Designing a minibinder for an Azospirillum histidine phosphatase family protein

The target is a histidine phosphatase family protein from an unclassified Azospirillum, and its sequence here may cover just one domain.

Target sequence: MKLLIIRHGQTDGNVKGLVQGAGLDLPLNETGRAQAAAAAEKLLSLHLPVIYSSTMLRARQTAEIIAAGVGCPTVAVEGLEEVHFGEAEGMLSEDAHRIYGDVFEVINNEGHPRRFDVCLPGGESIRQSTERGMKALREIAARADVPVVGVVTHGALMFNLYYHVFKQARRFDNCEFFELEL

Starting binder sequence: MQTPEEREEEIAFLKRALAVLKEFLERYEAELAATKGDPSKKSERAVTKDAYKLAKALAKRYSARLKELEQ

Structure prediction before any mutation:
Amino acid sequence: MKLLIIRHGQTDGNVKGLVQGAGLDLPLNETGRAQAAAAAEKLLSLHLPVIYSSTMLRARQTAEIIAAGVGCPTVAVEGLEEVHFGEAEGMLSEDAHRIYGDVFEVINNEGHPRRFDVCLPGGESIRQSTERGMKALREIAARADVPVVGVVTHGALMFNLYYHVFKQARRFDNCEFFELEL
Amino acid sequence: MQTPEEREEEIAFLKRALAVLKEFLERYEAELAATKGDPSKKSERAVTKDAYKLAKALAKRYSARLKELEQ
């Protein structure tokens, strides 16, 4: 079974450079809606029978626009929300790095023994987010009786899932996707 | 149980964090003042207002913790 893992469209939080995480439930902006519509055009030939999404507004809106373009239903599921960044949520990313620089240094150091287990205060670790994300994806794959589905989720979670599966650091633009075989 | 070294580290962290949060709050206040009454900025201002509220609450919590540690 094939999963198309798609990053939600742009929000004004993305434009401003905010750490959105799971604590800011911002909607798509006009650019984000256009990105989702363009993604629908790219995915039309795949005849997606269903699109799953994170329960967060920006992911649900992205899934709804894509689904309307391709002609399929959407299903919001638990476990696909963005990484919880705790007390950094709502900060400019640069300010979060100035405050929590020690945590970000550990997270960004591939050789650090605690890289996958350190958290921002009130947040979740790479290990925690990866485990819940992979669990949600395996549950989708187990219940879907079709060869391919779409899954709309978030940038930091996609980075963690991609690294987990492929052992490669990769960032995804809004409405960019990767394929995962389960 | 916090060691004296851990207490000193937390105090230093809180002081640095509060200085950064003060800069952050001042920038957002200036931004909101500069965009007041501009309907093309309504959505952007709403995002800034939410971020300001969260940062203000955090600064209040960090100030209280710093006061506690410096007693």
């Amino acid at each position: 079974m094939k999963l198309l893992i798609i990053r939600h469209g742009q929000t004004d939080g993305n434009v401003k450079g905010l750490v959105q995480g799971a604590g800011l439930d911002l909607p798509l902006n006009e650019t984000g809606r256009a990105q989702a519509a363009a993604a629908a055009e790219k995915l039309l030939s795949l005849h997606l029978p269903v699109i799953y999404s994170s329960t967060m507004l920006r992911a649900r809106q992205t899934a709804e626009i894509i689904a309307a373009g391709v002609g399929c239903p959407t299903v919001a599921v638990e476990g696909l929300e963005e990484v919880h960044f705790g007390e950094a949520e709502g900060m400019l990313s640069e300010d979060a790095h100035r405050i929590y620089g020690d945590v970000f240094e550990v997270i960004n150091n591939e050789g650090h023994p605690r890289r996958f287990d350190v958290c921002l205060p009130g947040g979740e670790s790479i290990r925690q987010s990866t485990e819940r994300g992979m669990k949600a994806l395996r549950e989708i794959a187990a219940r879907a009786d079709v060869p391919v589905v779409g899954v709309v989720t978030h940038g930091a979670l996609m980075f963690n899932l991609y690294y987990h599966v492929f052992k490669q650091a990769r960032r995804f633009d809004n409405c960019e996707f990767f394929e995962l075989e389960l | 149980m916090q060691t004296p070294e851990e207490r000193e580290e937390e105090i230093a962290f809180l002081k640095r964090a509060l200085a950064v949060l003060k800069e952050f709050l001042e920038r957002y206040e200036a931004e909101l003042a500069a965009t007041k009454g501009d309907p093309s900025k309504k959505s952007e201002r709403a995002v800034t207002k939410d971020a300001y509220k969260l940062a203000k609450a955090l600064a209040k919590r960090y100030s209280a913790r710093l006061k506690e540690l410096e007693q």

Every structure and binding outcome below is a computer prediction, not a laboratory measurement.

1. What happens when the binder takes the replacement L54K, in its second helix? Result: The change is predicted to be harmless, with no clear gain, so the starting design stays the incumbent. Leucine rests against L24 in a target loop, and lysine keeps that contact, probably through the hydrocarbon stretch below its charged tip. Elsewhere, binder T48 gains a hydrogen bond to target K16 and binder A51 meets target L18, without improving the outcome.

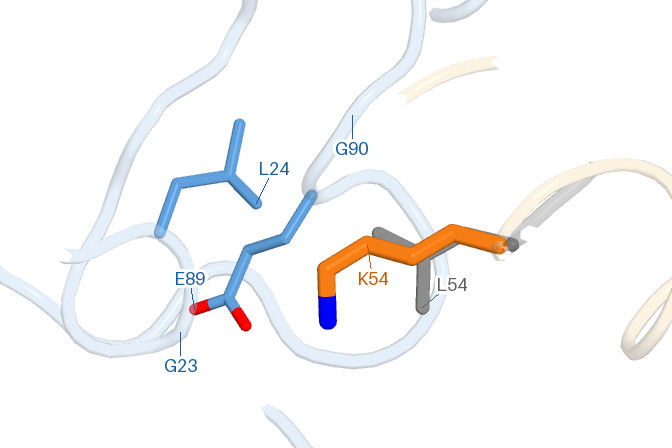
L54K beside target G23, L24, E89 and G90, with the old side chain in gray, the new one in orange and target residues in blue. In every panel, a dashed line is a polar contact in that particular model; some don't hold up in repeat predictions, and the text doesn't count them.

2. How does the design respond to R27V, in the first helix? Result: The modelled interface deteriorates sharply, and the variant is dropped. Arginine forms a salt bridge with target D95, although it also lies near the like-charged target R98. With valine, the binder cannot be placed reliably on the target. A short, uncharged side chain may be a poor partner for this polar patch, and valine's branching also tends to weaken helices.

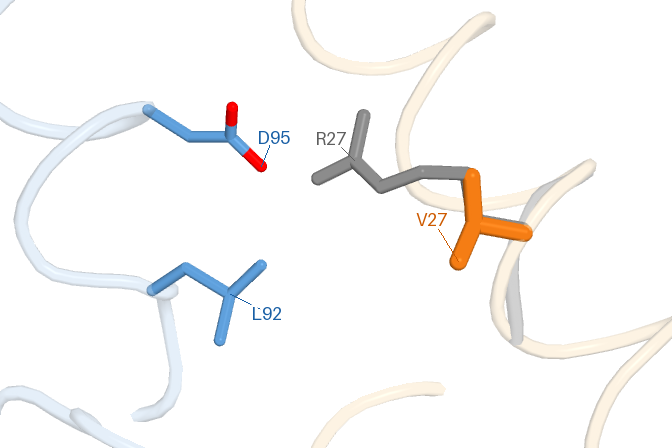
R27V laid onto the earlier design's pose, near target L92 and D95.

3. What about an aromatic ring at the same position, R27F? Result: This variant is predicted to bind far worse than the incumbent. Again the binder has no trustworthy placement. Phenylalanine is much larger than valine, so lost bulk alone is an unlikely explanation. Both replacements put a nonpolar group where a positive charge faced target D95, which suggests that charge or polarity matters here.

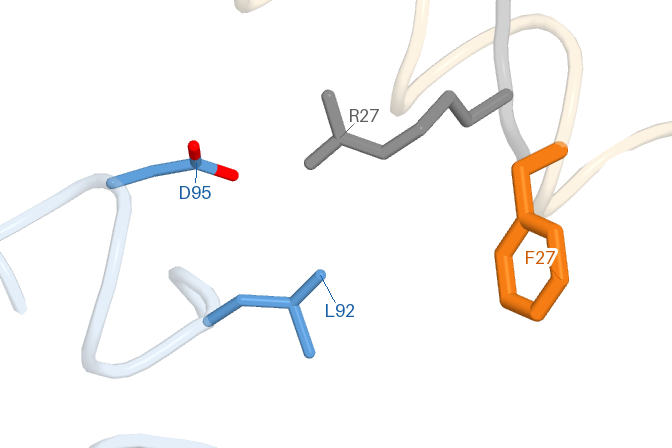
R27F with target L92 and D95.

4. What does E44S do in the second helix? Result: It is expected to enhance affinity, and this variant becomes the incumbent. The glutamate only grazes target D12, another acid. Serine instead forms a hydrogen bond with target K16, which also gains a contact with binder V47 and a hydrogen bond with binder T48. Removing a negative charge near D12 may relieve repulsion and let this part of the helix settle around the lysine.

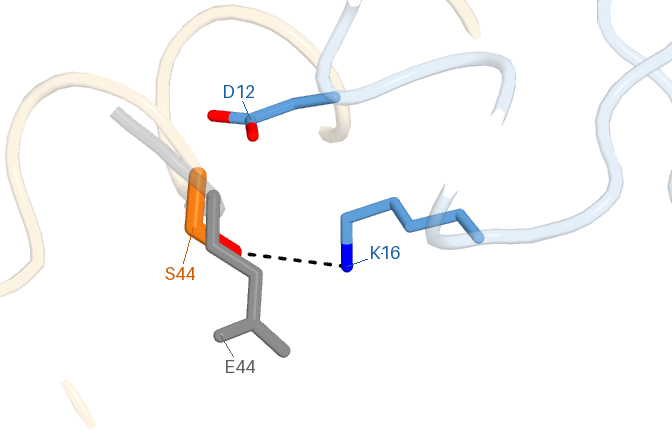
E44S with target D12 and K16.

5. How does E31D, in the first helix, compare with the new incumbent? Result: Predicted affinity is essentially unchanged, and E31 is kept. Glutamate makes a salt bridge with target K16, whereas aspartate, one carbon shorter, only just reaches it. A close ion pair therefore seems dispensable, perhaps because a nearby negative charge still complements the lysine.

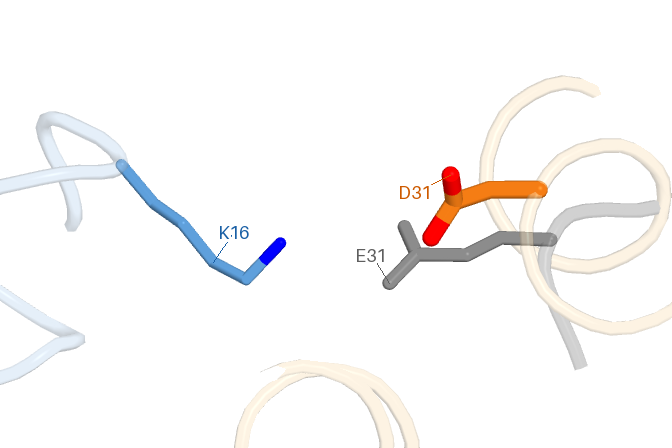
E31D with target K16.

6. What follows from F13R, earlier in the first helix? Result: The replacement is predicted to be harmful and is not carried forward. Phenylalanine lies against I99 and Y100 on a target helix, a natural setting for an aromatic ring. With arginine the binder adopts a different pose, in which the side chain touches target D95 and I99 but leaves Y100. A flexible, charged chain probably covers this hydrophobic surface less well than a flat ring.

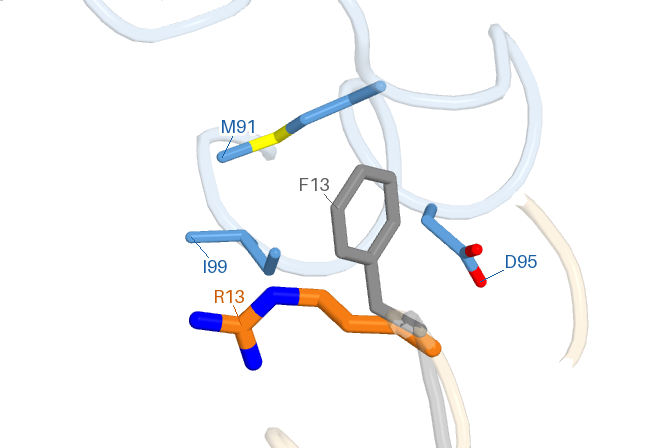
F13R near target M91, D95 and I99, with the old binder laid onto the new pose.

7. How does the second helix take L54Q? Result: The variant is predicted to bind worse, so leucine stays. Its contact with target L24 gives way to glancing encounters with target L24, E89 and G90, and binder S44 loses its hydrogen bond to target K16. Since lysine was tolerated in the starting design, the position need not be wholly nonpolar. Glutamine may simply offer too little hydrocarbon to lie along L24.

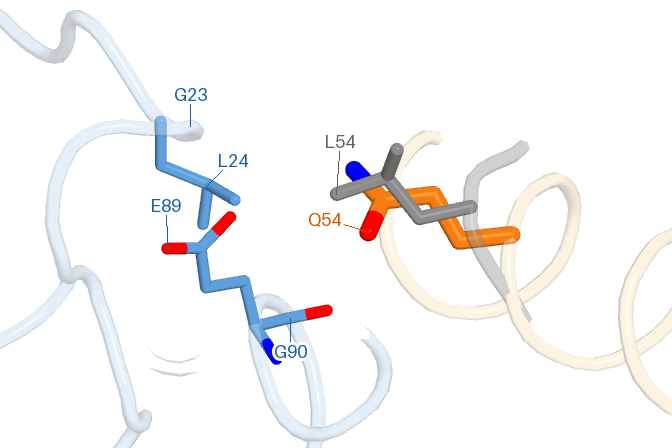
L54Q with target G23, L24, E89 and G90.

8. What is the effect of an acid at position 13, F13D? Result: It is expected to reduce affinity greatly, and the incumbent stands. The ring that covered target I99 and Y100 is gone, and no dependable binding arrangement emerges. Aspartate is short, charged and costly to strip of water. Together with the arginine variant, this points to a need for a sizeable hydrophobic group.

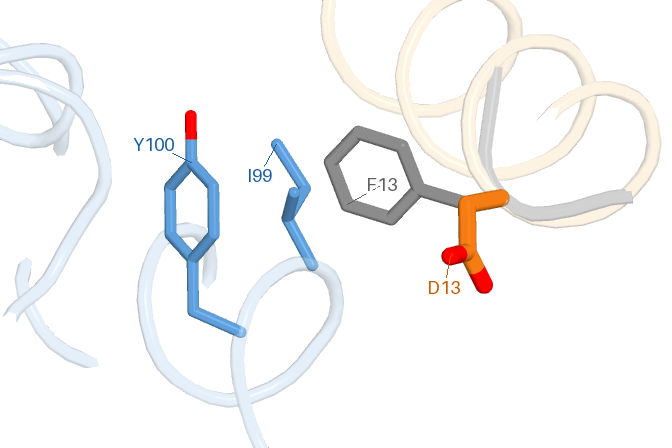
F13D laid onto the earlier design's pose, near target I99 and Y100.

9. What comes of Y28L, in the first helix? Result: The modelled interface improves, and the design carrying both E44S and Y28L is now the incumbent. Tyrosine only brushes target L18 and L92, and leucine makes no consistent contact with the target, so the contacts do not explain the gain. Leucine favors helices and might help the binder hold its shape, but that is conjecture.

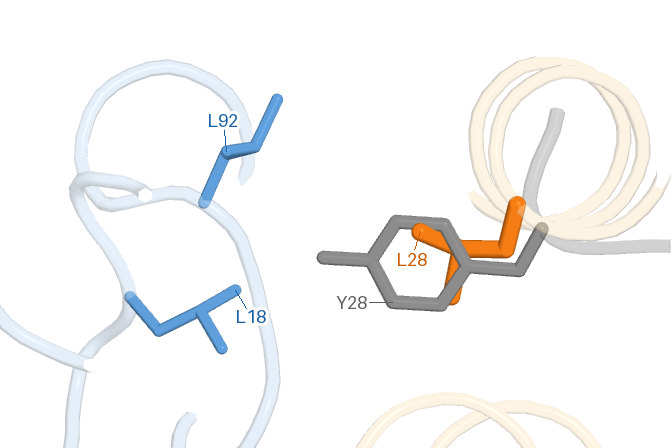
Y28L with target L18 and L92.

10. Does it matter if the second helix carries the isomer swap L58I? Result: Binding is predicted to stay about the same, and L58 is retained. Both side chains sit against target E87, presumably along the hydrocarbon part of that glutamate. Binder L21 picks up contacts with target M91 and I99, and binder L54 with target E89. These additions bring no clear benefit, so more contact need not mean a better design.

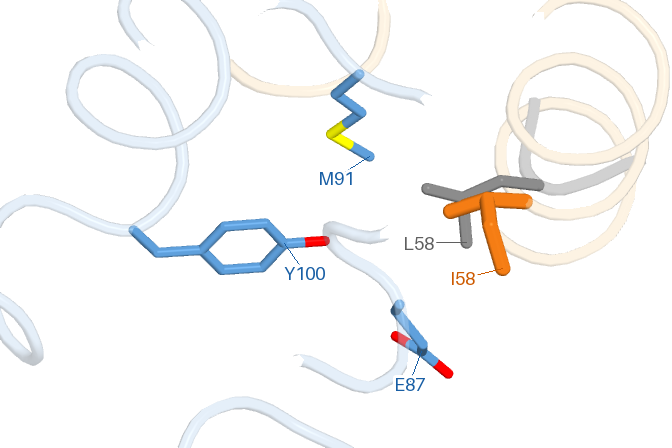
L58I with target E87, M91 and Y100.

11. What happens on reversing a charge with E31K? Result: The prediction is for much worse binding, and the replacement is discarded. Glutamate pairs with target K16, but with lysine the binder's position on the target becomes uncertain. Repulsion between the lysines is the likely cause, which fits the earlier tolerance of aspartate, a residue that keeps the negative charge.

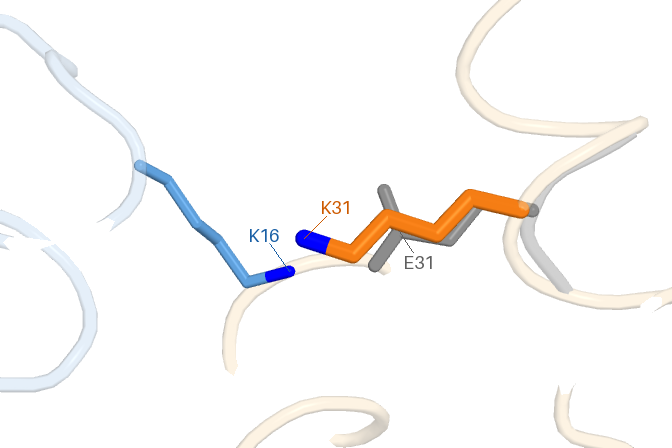
E31K laid onto the earlier design's pose, near target K16.

12. And with an uncharged ring there, E31Y? Result: This is predicted to be very harmful, leaving the incumbent in place. The salt bridge to target K16 disappears, and tyrosine finds no lasting partner on the target. The pose shifts, and binder V47 also loses touch with K16. Avoiding a positive charge is apparently not enough, since among the residues tried only the acids serve at this position.

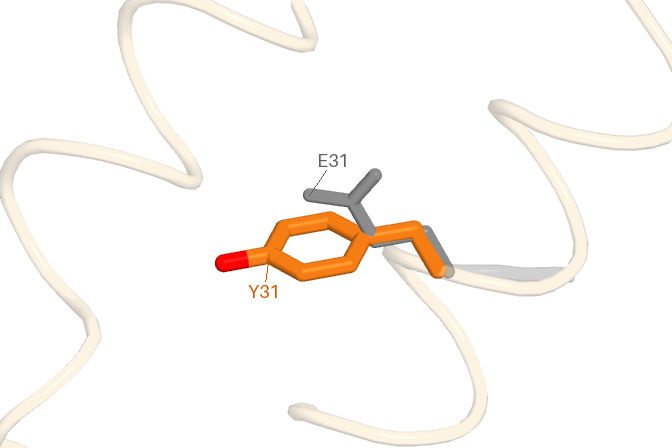
E31Y with the old binder laid onto the new pose and no target residue close enough to be drawn.

13. How does the first helix respond to the larger side chain of A17W? Result: The modelled interface deteriorates severely, and alanine stays. Its methyl group fits against target I99. Tryptophan touches target M91 and D95 as well, but target R98 loses both its contact with binder V20 and its salt bridge with binder E23. The large ring probably acts as a wedge, holding the following turns of the helix away from the target.

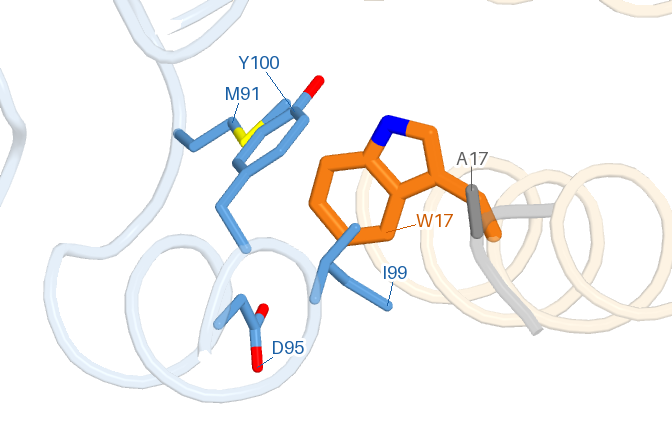
A17W with target M91, D95, I99 and Y100.

14. What does tryptophan do in the second helix, as V47W? Result: A large reduction in affinity is expected, so the variant is set aside. Valine nestles among target D12, K16 and L26, while tryptophan keeps K16 and L26 and trades D12 for L18. Binder S43 loses its hydrogen bond to D12, and binder S44 and T48 lose theirs to K16. A new hydrogen bond from binder R16 to the backbone of target R98 does not compensate. The bulk seems to push the short polar neighbors out of reach of their partners.

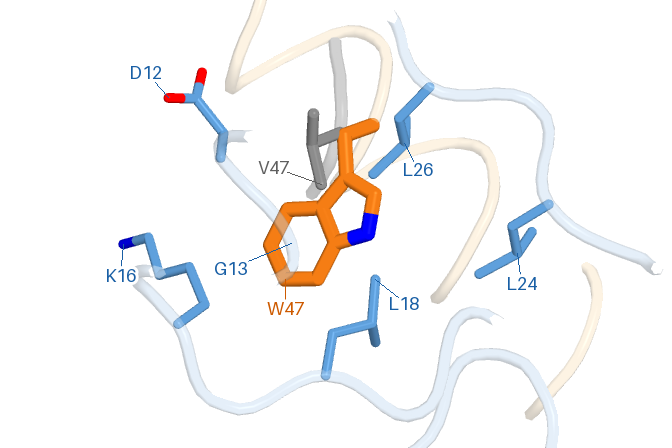
V47W with target D12, G13, K16, L18, L24 and L26.

15. How does the neighboring replacement T48E fare? Result: It is predicted to be neither helpful nor harmful, and T48 remains. Threonine's hydrogen bond to target K16 is replaced by a salt bridge and side-chain contact, and binder R16 gains a hydrogen bond to the backbone of target I99. However, binder E31 loses its own bridge to K16, binder R27 loses its bridge to target D95, and binder F24 leaves target G90. The new acid may just take over the lysine from E31, with gains and losses cancelling.

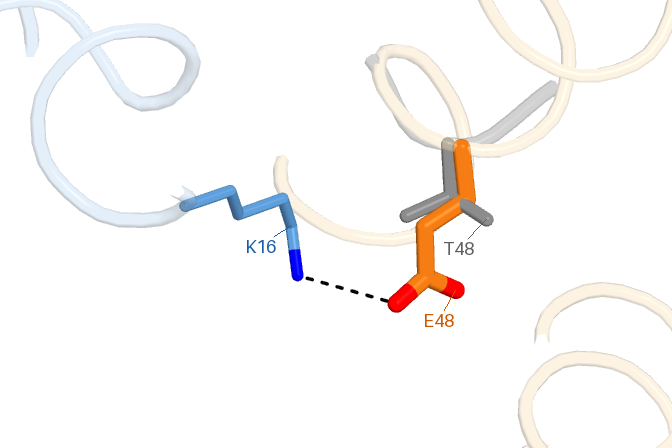
T48E with target K16.

16. What changes when position 44 is lengthened by S44Q? Result: The variant is predicted to bind about as well as the incumbent, which keeps its serine. Glutamine gives up the hydrogen bond to target K16 and only skims target D12. Binder V47 and T48 also lose their contacts with K16, and binder A51 parts from target G90. Since these losses cost so little, the earlier benefit of E44S may owe more to removing an acid near D12 than to the bonds it brought.

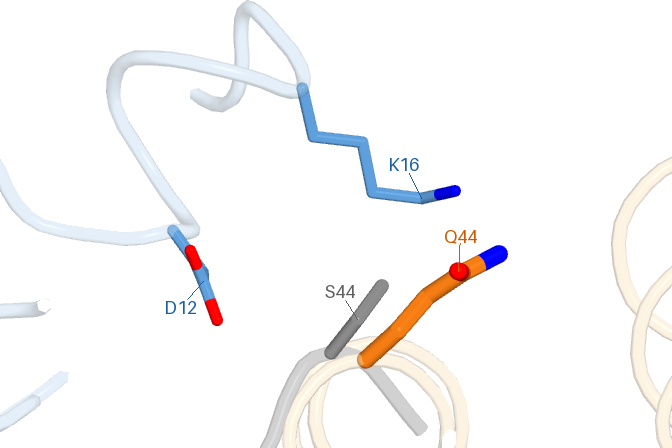
S44Q with target D12 and K16.

17. What about exchanging one base for another with R27K? Result: The exchange is predicted to be harmless but offers no advantage, so arginine stays. Its salt bridge to target D95 is lost, and lysine makes no persistent target contact. Valine and phenylalanine were very harmful here, so the position seems to need a long, positively charged side chain more than that particular bridge.

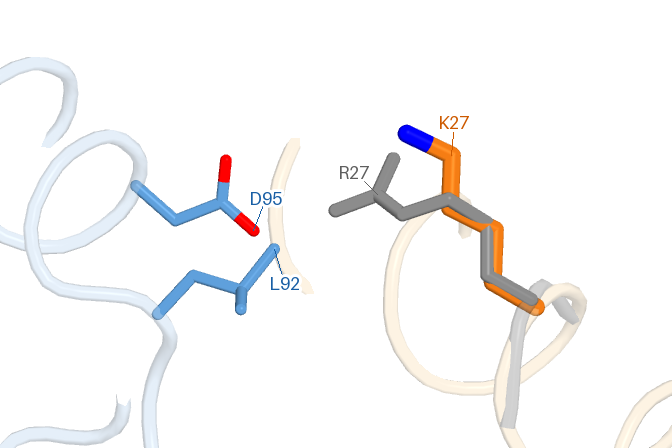
R27K with target L92 and D95.

The best design overall is the incumbent from variant 9, carrying E44S and Y28L. It is predicted to bind far better than the starting design, and its interface is modelled with confidence.

Final binder sequence: MQTPEEREEEIAFLKRALAVLKEFLERLEAELAATKGDPSKKSSRAVTKDAYKLAKALAKRYSARLKELEQ

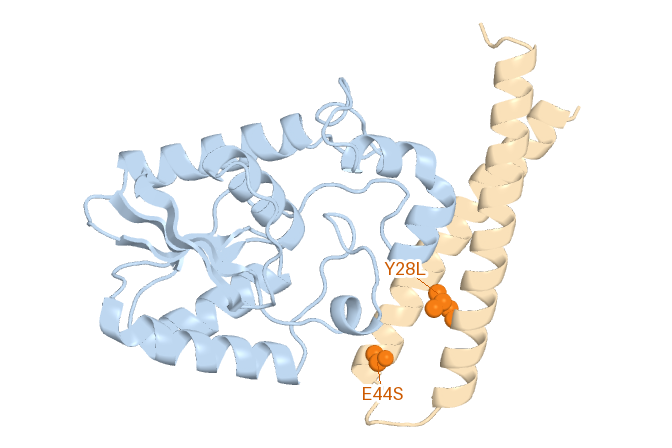
The whole final complex, with the target in pale blue, the binder in pale orange and the side chains that differ from the start as orange spheres.

What does this target want from a binder? The predictions favor a close hydrophobic fit bordered by suitable charges. On the binder's first helix, they favor an aromatic ring at 13 over target I99 and Y100, and a small residue at 17 against I99. On the second, they favor a compact side chain at 47 among target D12, K16 and L26, enough hydrocarbon at 54 to meet target L24, and leucine or isoleucine at 58 beside target E87.

Among the polar positions, the predictions favor a base at binder 27 near target D95, an acid at 31 near target K16, and a neutral polar residue at 44 near target D12. Threonine and glutamate do about equally well at 48. Leucine is preferred to tyrosine at 28, though it has no steady hold on the target.

Other binder residues carry the modelled interface but were never varied. V20 lies against target D95, R98 and I99, F24 against target L18, G90, M91 and L92, and A51 against target L18 and G90. Binder E23 and R61 form salt bridges with target R98 and E87, respectively, while binder S43 hydrogen-bonds to target D12 and binder Y62 to target E87 and Y100.

The predictions argue against charged residues at binder position 13, tryptophan at 17 or 47, nonpolar residues at 27, lysine or tyrosine at 31, glutamate at 44 and glutamine at 54. Overall, they reward the appropriate size and charge at each site more consistently than any single added hydrogen bond or salt bridge.